Designing a Minibinder for Clostridium FliT

The target is the flagellar protein FliT from Clostridium: MDLDECLETYKAITLELIEKTKHGEDLEELLAQRSKVINEIGNIDFSKEELKNKISDLLILELDSELQSLVKAEKIKTKKQIDALRKNREARKNYGKIQEKPNFFSARS

The starting design is a 65-residue minibinder: SLSSKEETLGKQIIIHFFLEAIVSGNGSAEEIIEKAREKAKENVDSEMEEEVIELIKKFAKKIEN

Here is the predicted structure of the unmutated complex.
């Protein structure tokens, strides 16, 4: 594949990733495909200017920024849900054995 | 599903940084690699860090000058 074909494929996969992220679908296969495309670009001869111009023309950075925002929002939402479930579990199971370690175990987060 | 989304975020952030560095034209190949390593420490595990850095080194060599 030449550079144009590789970057257009990268864009198409990124568009699919955006749609799947919006619907909470599994991303693993598309991520693997995108990684393969990046590896293929590494095997092609091109100039820095050629790569720069094509990335700009295809709006790849804008699409990638959108994807990152969507994935980050899903990560934060999921973390809040897990934390809430842990607090509920702790409150409900006070008479169950739940804490083998004191609350001093902090992730330093 | 949480783990898959964390990997997506980490990998995408590093790929985005690499593409942005190429488009901006700022810095040498060494500077791009160093900044990518900093991004990788923030977003991926150490094993994934080495994999992503090897990929970035390959590209930096290709577009050097």
């Amino acid at each position: 594949m030449d550079l144009d074909e590789c970057l257009e494929t990268y864009k198409a996969i990124t568009l699919e990733l955006i749609e799947k992220t919006k619907h909470g679908e599994d991303l693993e296969e598309l991520l693997a495909q995108r990684s393969k495309v990046i590896n293929e670009i590494g095997n092609i001869d091109f100039s820095k200017e050629e790569l720069k111009n094509k990335i700009s023309d295809l709006l790849i950075l804008e699409l990638d920024s959108e994807l990152q925002s969507l994935v980050k929002a899903e990560k934060i939402k999921t973390k809040k849900q897990i934390d809430a479930l842990r607090k509920n579990r702790e409150a409900r199971k006070n008479y169950g054995k739940i804490q083998e370690k004191p609350n001093f175990f902090s992730a330093r987060s | 599903s949480l783990s898959s989304k964390e990997e997506t975020l980490g990998k995408q952030i590093i790929i985005h940084f690499f593409l942005e560095a190429i488009v901006s034209g700022n810095g040498s190949a060494e500077e791009i690699i160093e900044k990518a390593r900093e991004k990788a420490k923030e977003n991926v595990d150490s094993e994934m860090e080495e994999e992503v850095i090897e990929l970035i080194k390959k590209f930096a060599k290709k577009i050097e000058n």

Every structure and outcome here comes from a model's prediction, and none from an experiment.

We begin with E54K and F59L, both in the binder's third helix. E54 has no lasting contact with the target, while F59 rests against the target's I38, I41 and G42. Is this pair of edits expected to increase the binder's affinity?

Prediction: Yes, an increase is expected, and this variant becomes the current lead. K54 also stays clear of the target, and L59 keeps only I41. Elsewhere, the binder's L9 reaches the target's L31, and its K62 loses touch with the target's N43. Position 59 apparently does not need an aromatic ring, though the gain could come from either edit.

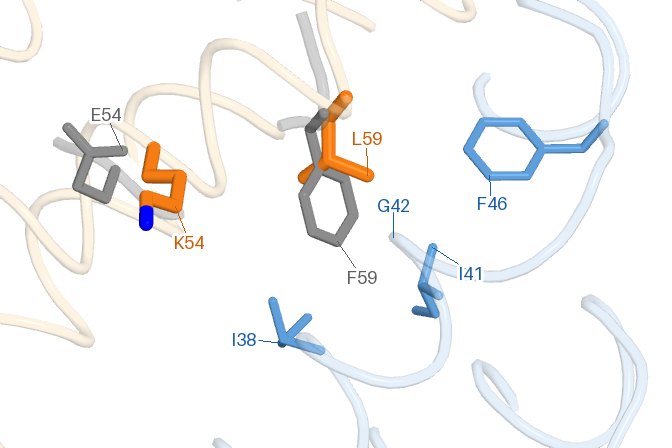
F59L and E54K with the target's I38, I41, G42 and F46; in the close-ups, old side chains are gray, new ones orange and target residues blue. Only one of the repeated predictions is pictured each time, with dashes for its possible hydrogen bonds; a bond that most other predictions lack is treated as absent in the text.

Now take K11A and F17L, in the binder's first helix. K11 just grazes the target's S35, and F17 makes no regular contact. Tell me whether these edits affect binding.

Prediction: They seem to, and binding weakens. Neither new residue engages the target. Alanine gives up a polar group near S35, and leucine may support the binder's own fold less well, but the contacts reveal little.

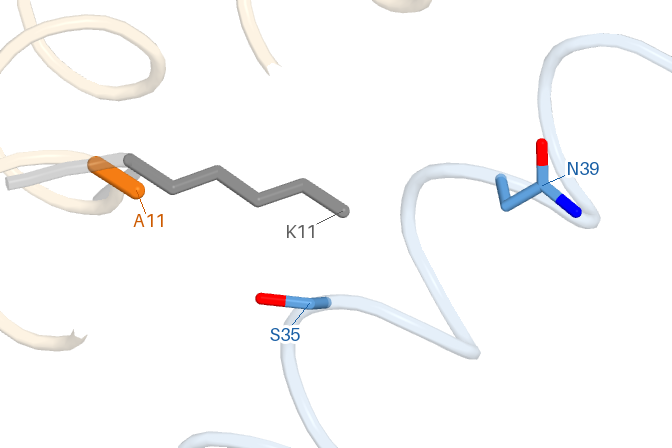
K11A with the target's S35 and N39.

The binder's E20, in the first helix, lies against the target's L61. Does the E20P variant show enhanced affinity over the current lead?

Prediction: No, greatly diminished. The model cannot place the binder with confidence. Proline lacks the backbone NH that a helix needs for hydrogen bonding, so it probably distorts this stretch of the binding surface.

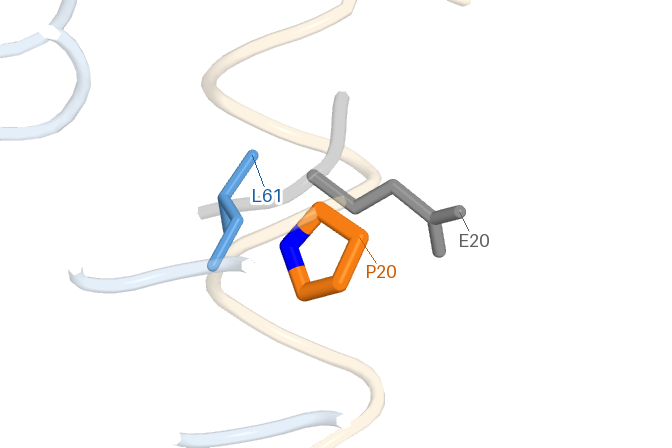
E20P with the target's L61.

Farther along that helix, I22 touches the target's L51 and K52, and V23 touches its I55 and L61. Is combining I22Q with V23A harmful or helpful?

Prediction: Very harmful, apparently, and no reliable complex emerges. One edit makes a hydrophobic side chain polar and the other shortens its neighbour. Either could loosen the fit against this largely nonpolar patch.

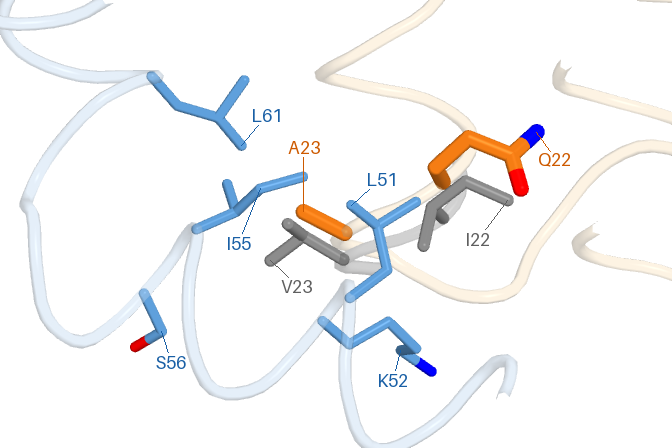
V23A and I22Q with the target's L51, K52, I55, S56 and L61.

Back in the third helix, L55 meets the target's I38 and N39, and L59 meets its I41. Does a variant with L55F and L59I outperform the current lead at binding?

Prediction: No, it underperforms. F55 keeps I38 but not N39, and I59 still meets I41. The binder's I13 settles against the target's Q68, while its Q12 slips off the target's L31. Both replacements are hydrophobic, so the trouble may be shape, whether the bulky ring or isoleucine's branch near the backbone.

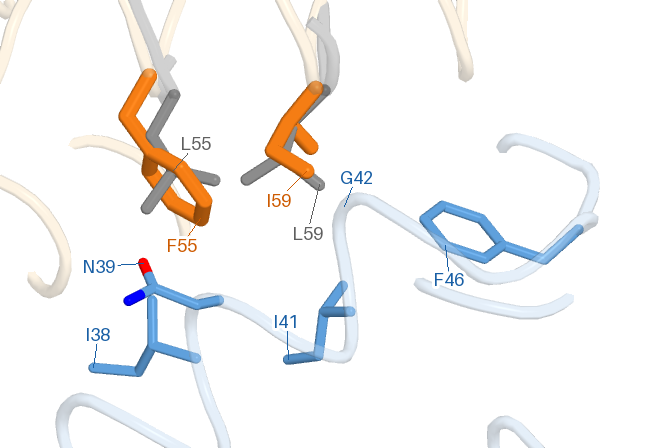
L59I and L55F with the target's I38, N39, I41, G42 and F46.

The binder's Q12, in the first helix, leans on the target's L31 and hydrogen-bonds to its R34 and S35. Near the end of the third helix, I63 contacts the target's K48. Would Q12D with I63T be a step backward?

Prediction: Yes, binding worsens sharply, and the binder's placement becomes uncertain. Aspartate might seem a natural partner for R34, but it is shorter than glutamine and its side chain cannot donate a hydrogen bond. Threonine makes position 63 more polar. Either change could be responsible.

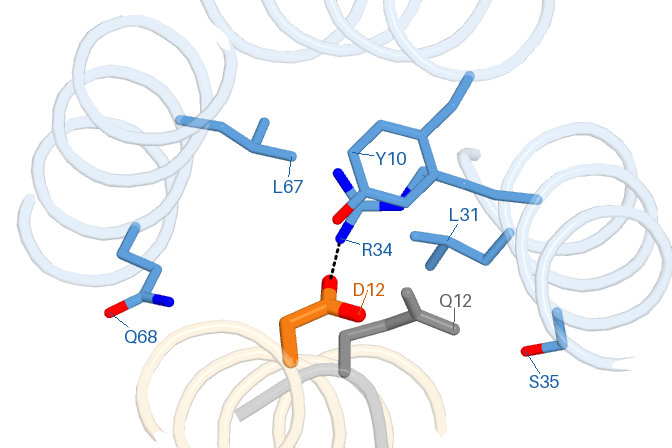
Q12D with the target's Y10, L31, R34, S35, L67 and Q68.

Consider K11A together with V23Y. K11 brushes the target's S35, and V23 sits against its I55 and L61. Are these edits expected to raise affinity?

Prediction: No; a large decrease is expected, with no trustworthy arrangement of the two chains. The earlier variant containing K11A still docked, so suspicion falls on tyrosine, which may be too large for the space valine fills.

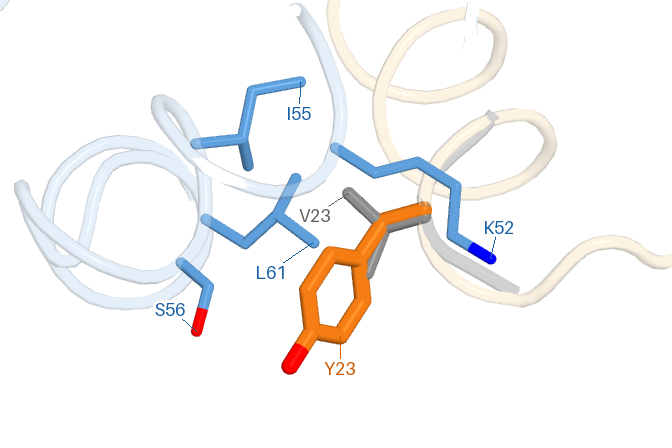
V23Y with the target's K52, I55, S56 and L61.

In the current lead, I13 of the first helix makes only glancing contact with the target's Q68. Tell me whether I13R affects binding.

Prediction: It seems to, and binding improves, so I13R is carried forward. R13 touches Q68 just as lightly, and the contacts do not explain the gain. Perhaps a charged, helix-friendly residue suits a partly exposed position better than isoleucine does.

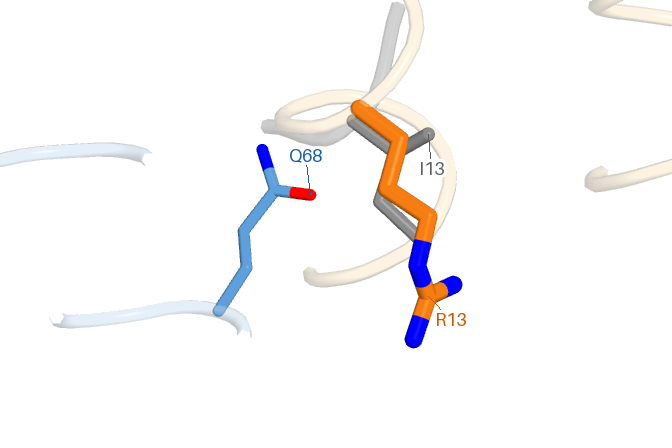
I13R with the target's Q68.

Near the binder's N-terminus, neither S4 nor K5 holds a steady contact in the current lead. Does the variant with S4R and K5A show enhanced affinity?

Prediction: No, diminished. R4 only skims the target's E28, and A5 its L31. The binder's Q12 even gains a hydrogen bond to the backbone of the target's L31 and closer contact with its R34 and I38. The contacts leave the loss unexplained, a reminder that more of them need not mean a better design.

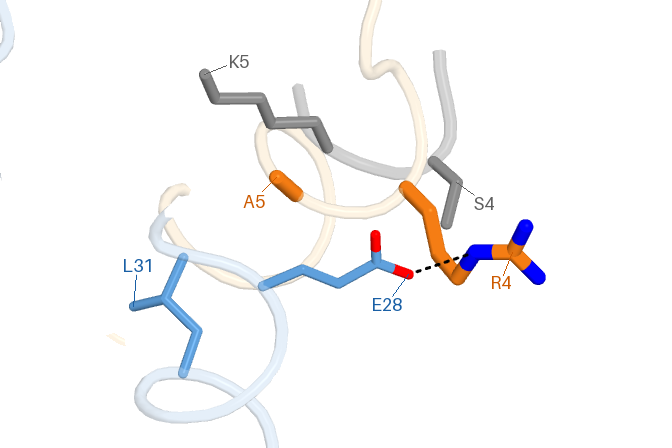
K5A and S4R with the target's E28 and L31.

The next step pairs E20Q with I63R. E20 rests on the target's L61, and I63 on its K48. Is this combination harmful or helpful?

Prediction: Strongly harmful, apparently, and the model finds no convincing complex. Glutamine keeps the shape of glutamate, whereas arginine brings a long, positively charged side chain next to the target's lysine. That makes I63R the likelier cause, though it is not tested alone.

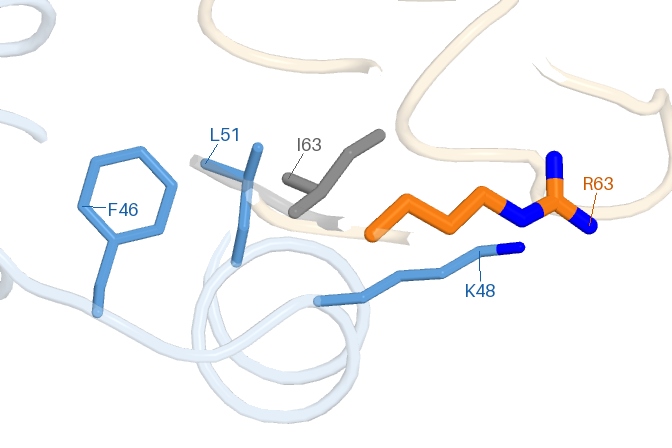
I63R, with the variant laid onto the earlier design's pose, and the target's F46, K48 and L51.

Now combine V23Y with I63V. V23 nestles against the target's I55 and L61, and I63 against its K48. Does this variant outperform the current lead?

Prediction: No, it underperforms badly, with no dependable docking. V23Y has now given this result beside two different partners, which strengthens the case for crowding at position 23. We learn little about I63V itself.

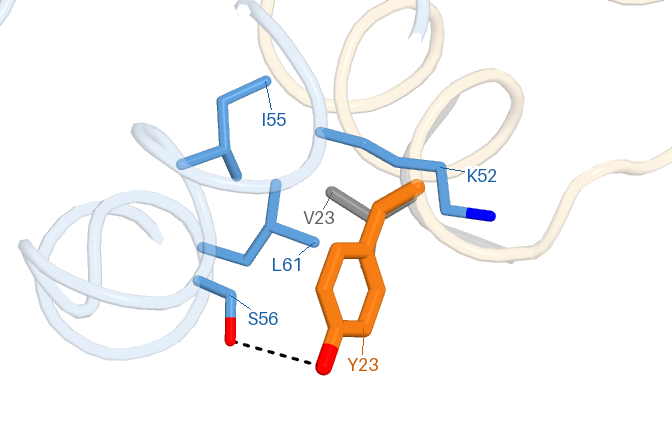
V23Y with the target's K52, I55, S56 and L61.

The binder's I22 lies along the target's L51 and K52. Would I22W be a step backward?

Prediction: Yes, binding worsens greatly, and the binder no longer docks convincingly. Here a single edit is responsible. Tryptophan is hydrophobic, but its double ring probably cannot fit where isoleucine does.

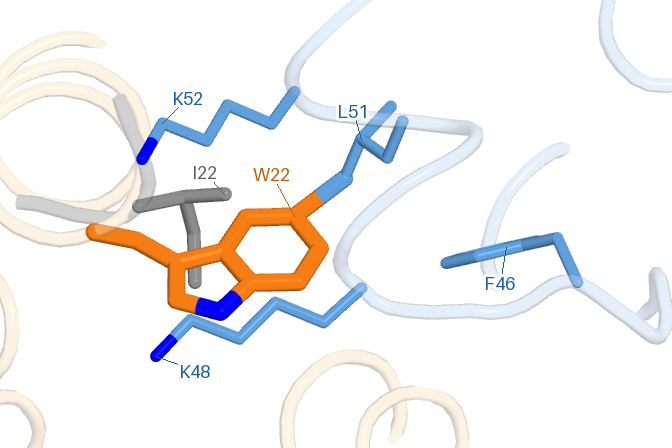
I22W with the target's F46, K48, L51 and K52.

Next come R13L and L19F, both in the first helix. R13 lightly touches the target's Q68, and L19 contacts its I55. Is an increase in affinity expected?

Prediction: No; a decrease is expected. L13 still just grazes Q68, F19 reaches the target's Y10 and I60 as well as I55, and the binder's Q12 moves against the target's R34. Returning position 13 to a hydrophobic residue may undo the earlier gain, but the ring at 19 could also carry a cost.

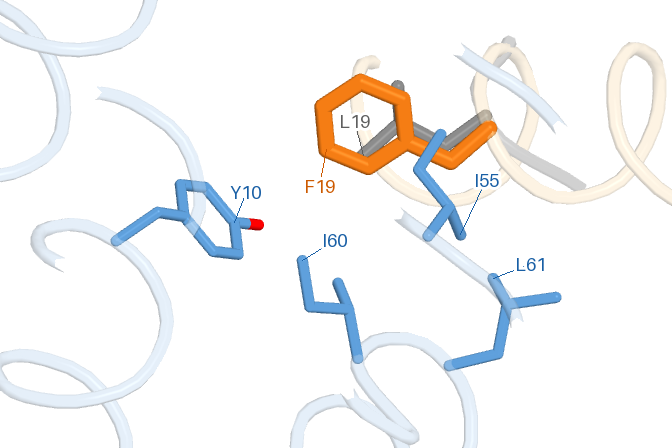
L19F with the target's Y10, I55, I60 and L61.

Return to the binder's I22, beside the target's L51 and K52. Tell me whether I22Y affects binding.

Prediction: It seems to, and binding weakens severely, leaving no credible complex. Tyrosine is smaller than tryptophan and offers a hydroxyl, yet it meets the same fate. Together with the I22Q variant, this suggests a site that needs a compact aliphatic side chain.

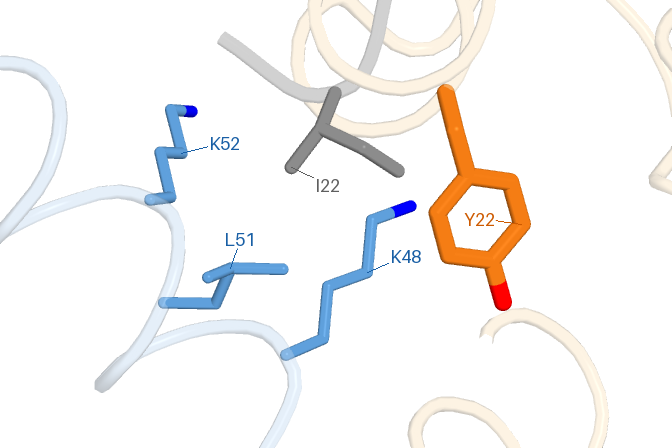
I22Y with the target's K48, L51 and K52.

The binder's Q12 hydrogen-bonds to the target's R34 and S35, and its L55 touches the target's I38. Does a variant with Q12K and L55F show enhanced affinity?

Prediction: No, much diminished, and where the binder sits is unclear. An earlier variant with L55F still docked, which points toward Q12K. Lysine cannot accept a hydrogen bond from R34 and would repel it. Both charged replacements at 12 accompany large losses, so the neutral amide probably matters.

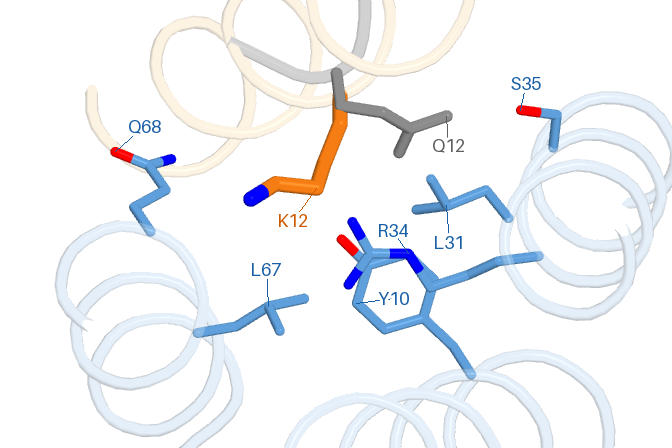
Q12K with the target's Y10, L31, R34, S35, L67 and Q68.

I15, midway along the first helix, contacts the target's I38, while I63 contacts its K48. Is I15F with I63V harmful or helpful?

Prediction: Helpful, apparently, and both edits join the current lead. F15 keeps I38 and adds the target's Y10, while V63 keeps K48 and adds its F46. The binder's Q12 gains a hydrogen bond to the target's L31 backbone and contact with its R34 and I38, although the binder's L9 and L55 lose the target's V71 and I38, respectively. The ring plausibly fills spare room beside Y10, but we cannot divide the credit. Valine is evidently tolerated at 63, which points again to V23Y in their earlier pairing.

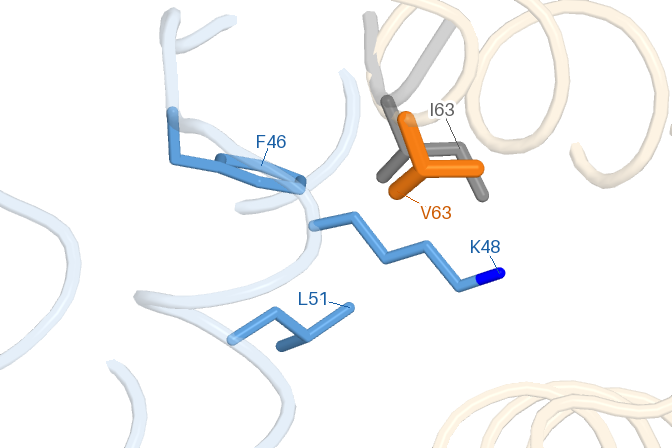
I63V with the target's F46, K48 and L51.

In the first helix, T8 touches the target's L31, and E20 its L61. Does a variant with T8L and E20Q outperform the current lead?

Prediction: Yes, it outperforms, and both edits are kept. L8 covers the target's A32 as well as L31, and Q20 stays on L61. The binder's L9 regains the target's V71, and its K11 hydrogen-bonds to the target's S35 and N39. Its Q12 loses the bond to S35, and its R13 and I22 draw away from the target's Q68 and K48. Leucine probably suits both the helix and this nonpolar patch better than threonine, though E20Q may contribute. That E20Q is tolerated here supports blaming I63R earlier.

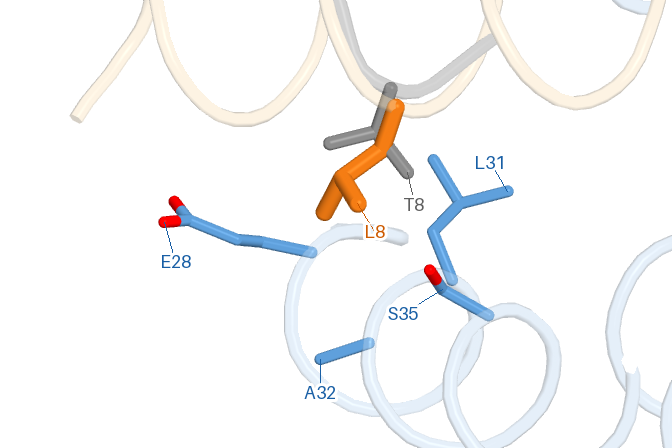
T8L with the target's E28, L31, A32 and S35.

This design is the best overall, with predicted binding far better than at the start and a confidently modelled interface. It carries T8L, I13R, I15F, E20Q, E54K, F59L and I63V: SLSSKEELLGKQRIFHFFLQAIVSGNGSAEEIIEKAREKAKENVDSEMEEEVIKLIKKLAKKVEN

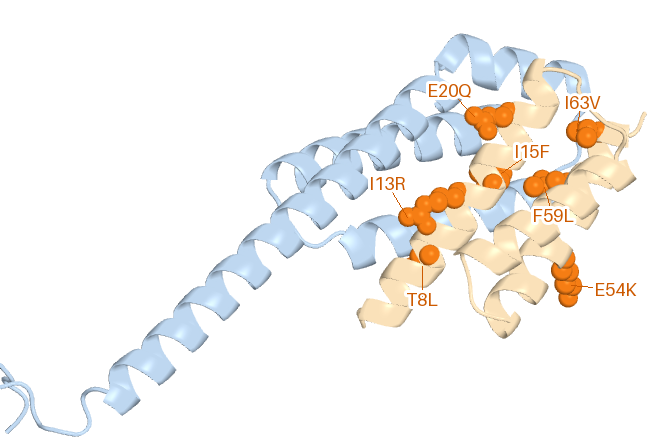
The whole final complex, with the target in pale blue, the binder in pale orange and the side chains that differ from the start as orange spheres.

So what does this target want from a binder? The predictions favor an unbroken first helix with hydrophobic side chains matched to the space available. That means leucines at 8 and 9 against the target's L31, phenylalanine at 15 against its Y10 and I38, and compact aliphatic residues at 19, 22 and 23 against its L51, I55 and L61. On the third helix, they favor leucine at 55, leucine at 59 against the target's I41, and a small hydrophobic residue at 63 beside its F46 and K48.

Among polar residues, they favor glutamine at 12, bonded to the target's R34 and L31 backbone, and lysine at 11, reaching its S35 and N39. Arginine is preferred at 13, even though it ends up near the like charge of the target's K75. The final model also links the binder's E6 to the target's K75, H16 to D64, K58 to N43, and K62 to D45 and the surrounding loop, though no edit tests these.

The predictions argue most clearly against proline at 20 and large aromatic residues at 22. On the evidence of paired edits, they also discourage tyrosine or alanine at 23, glutamine at 22, a charge at 12, phenylalanine at 55, and polar or charged residues at 63.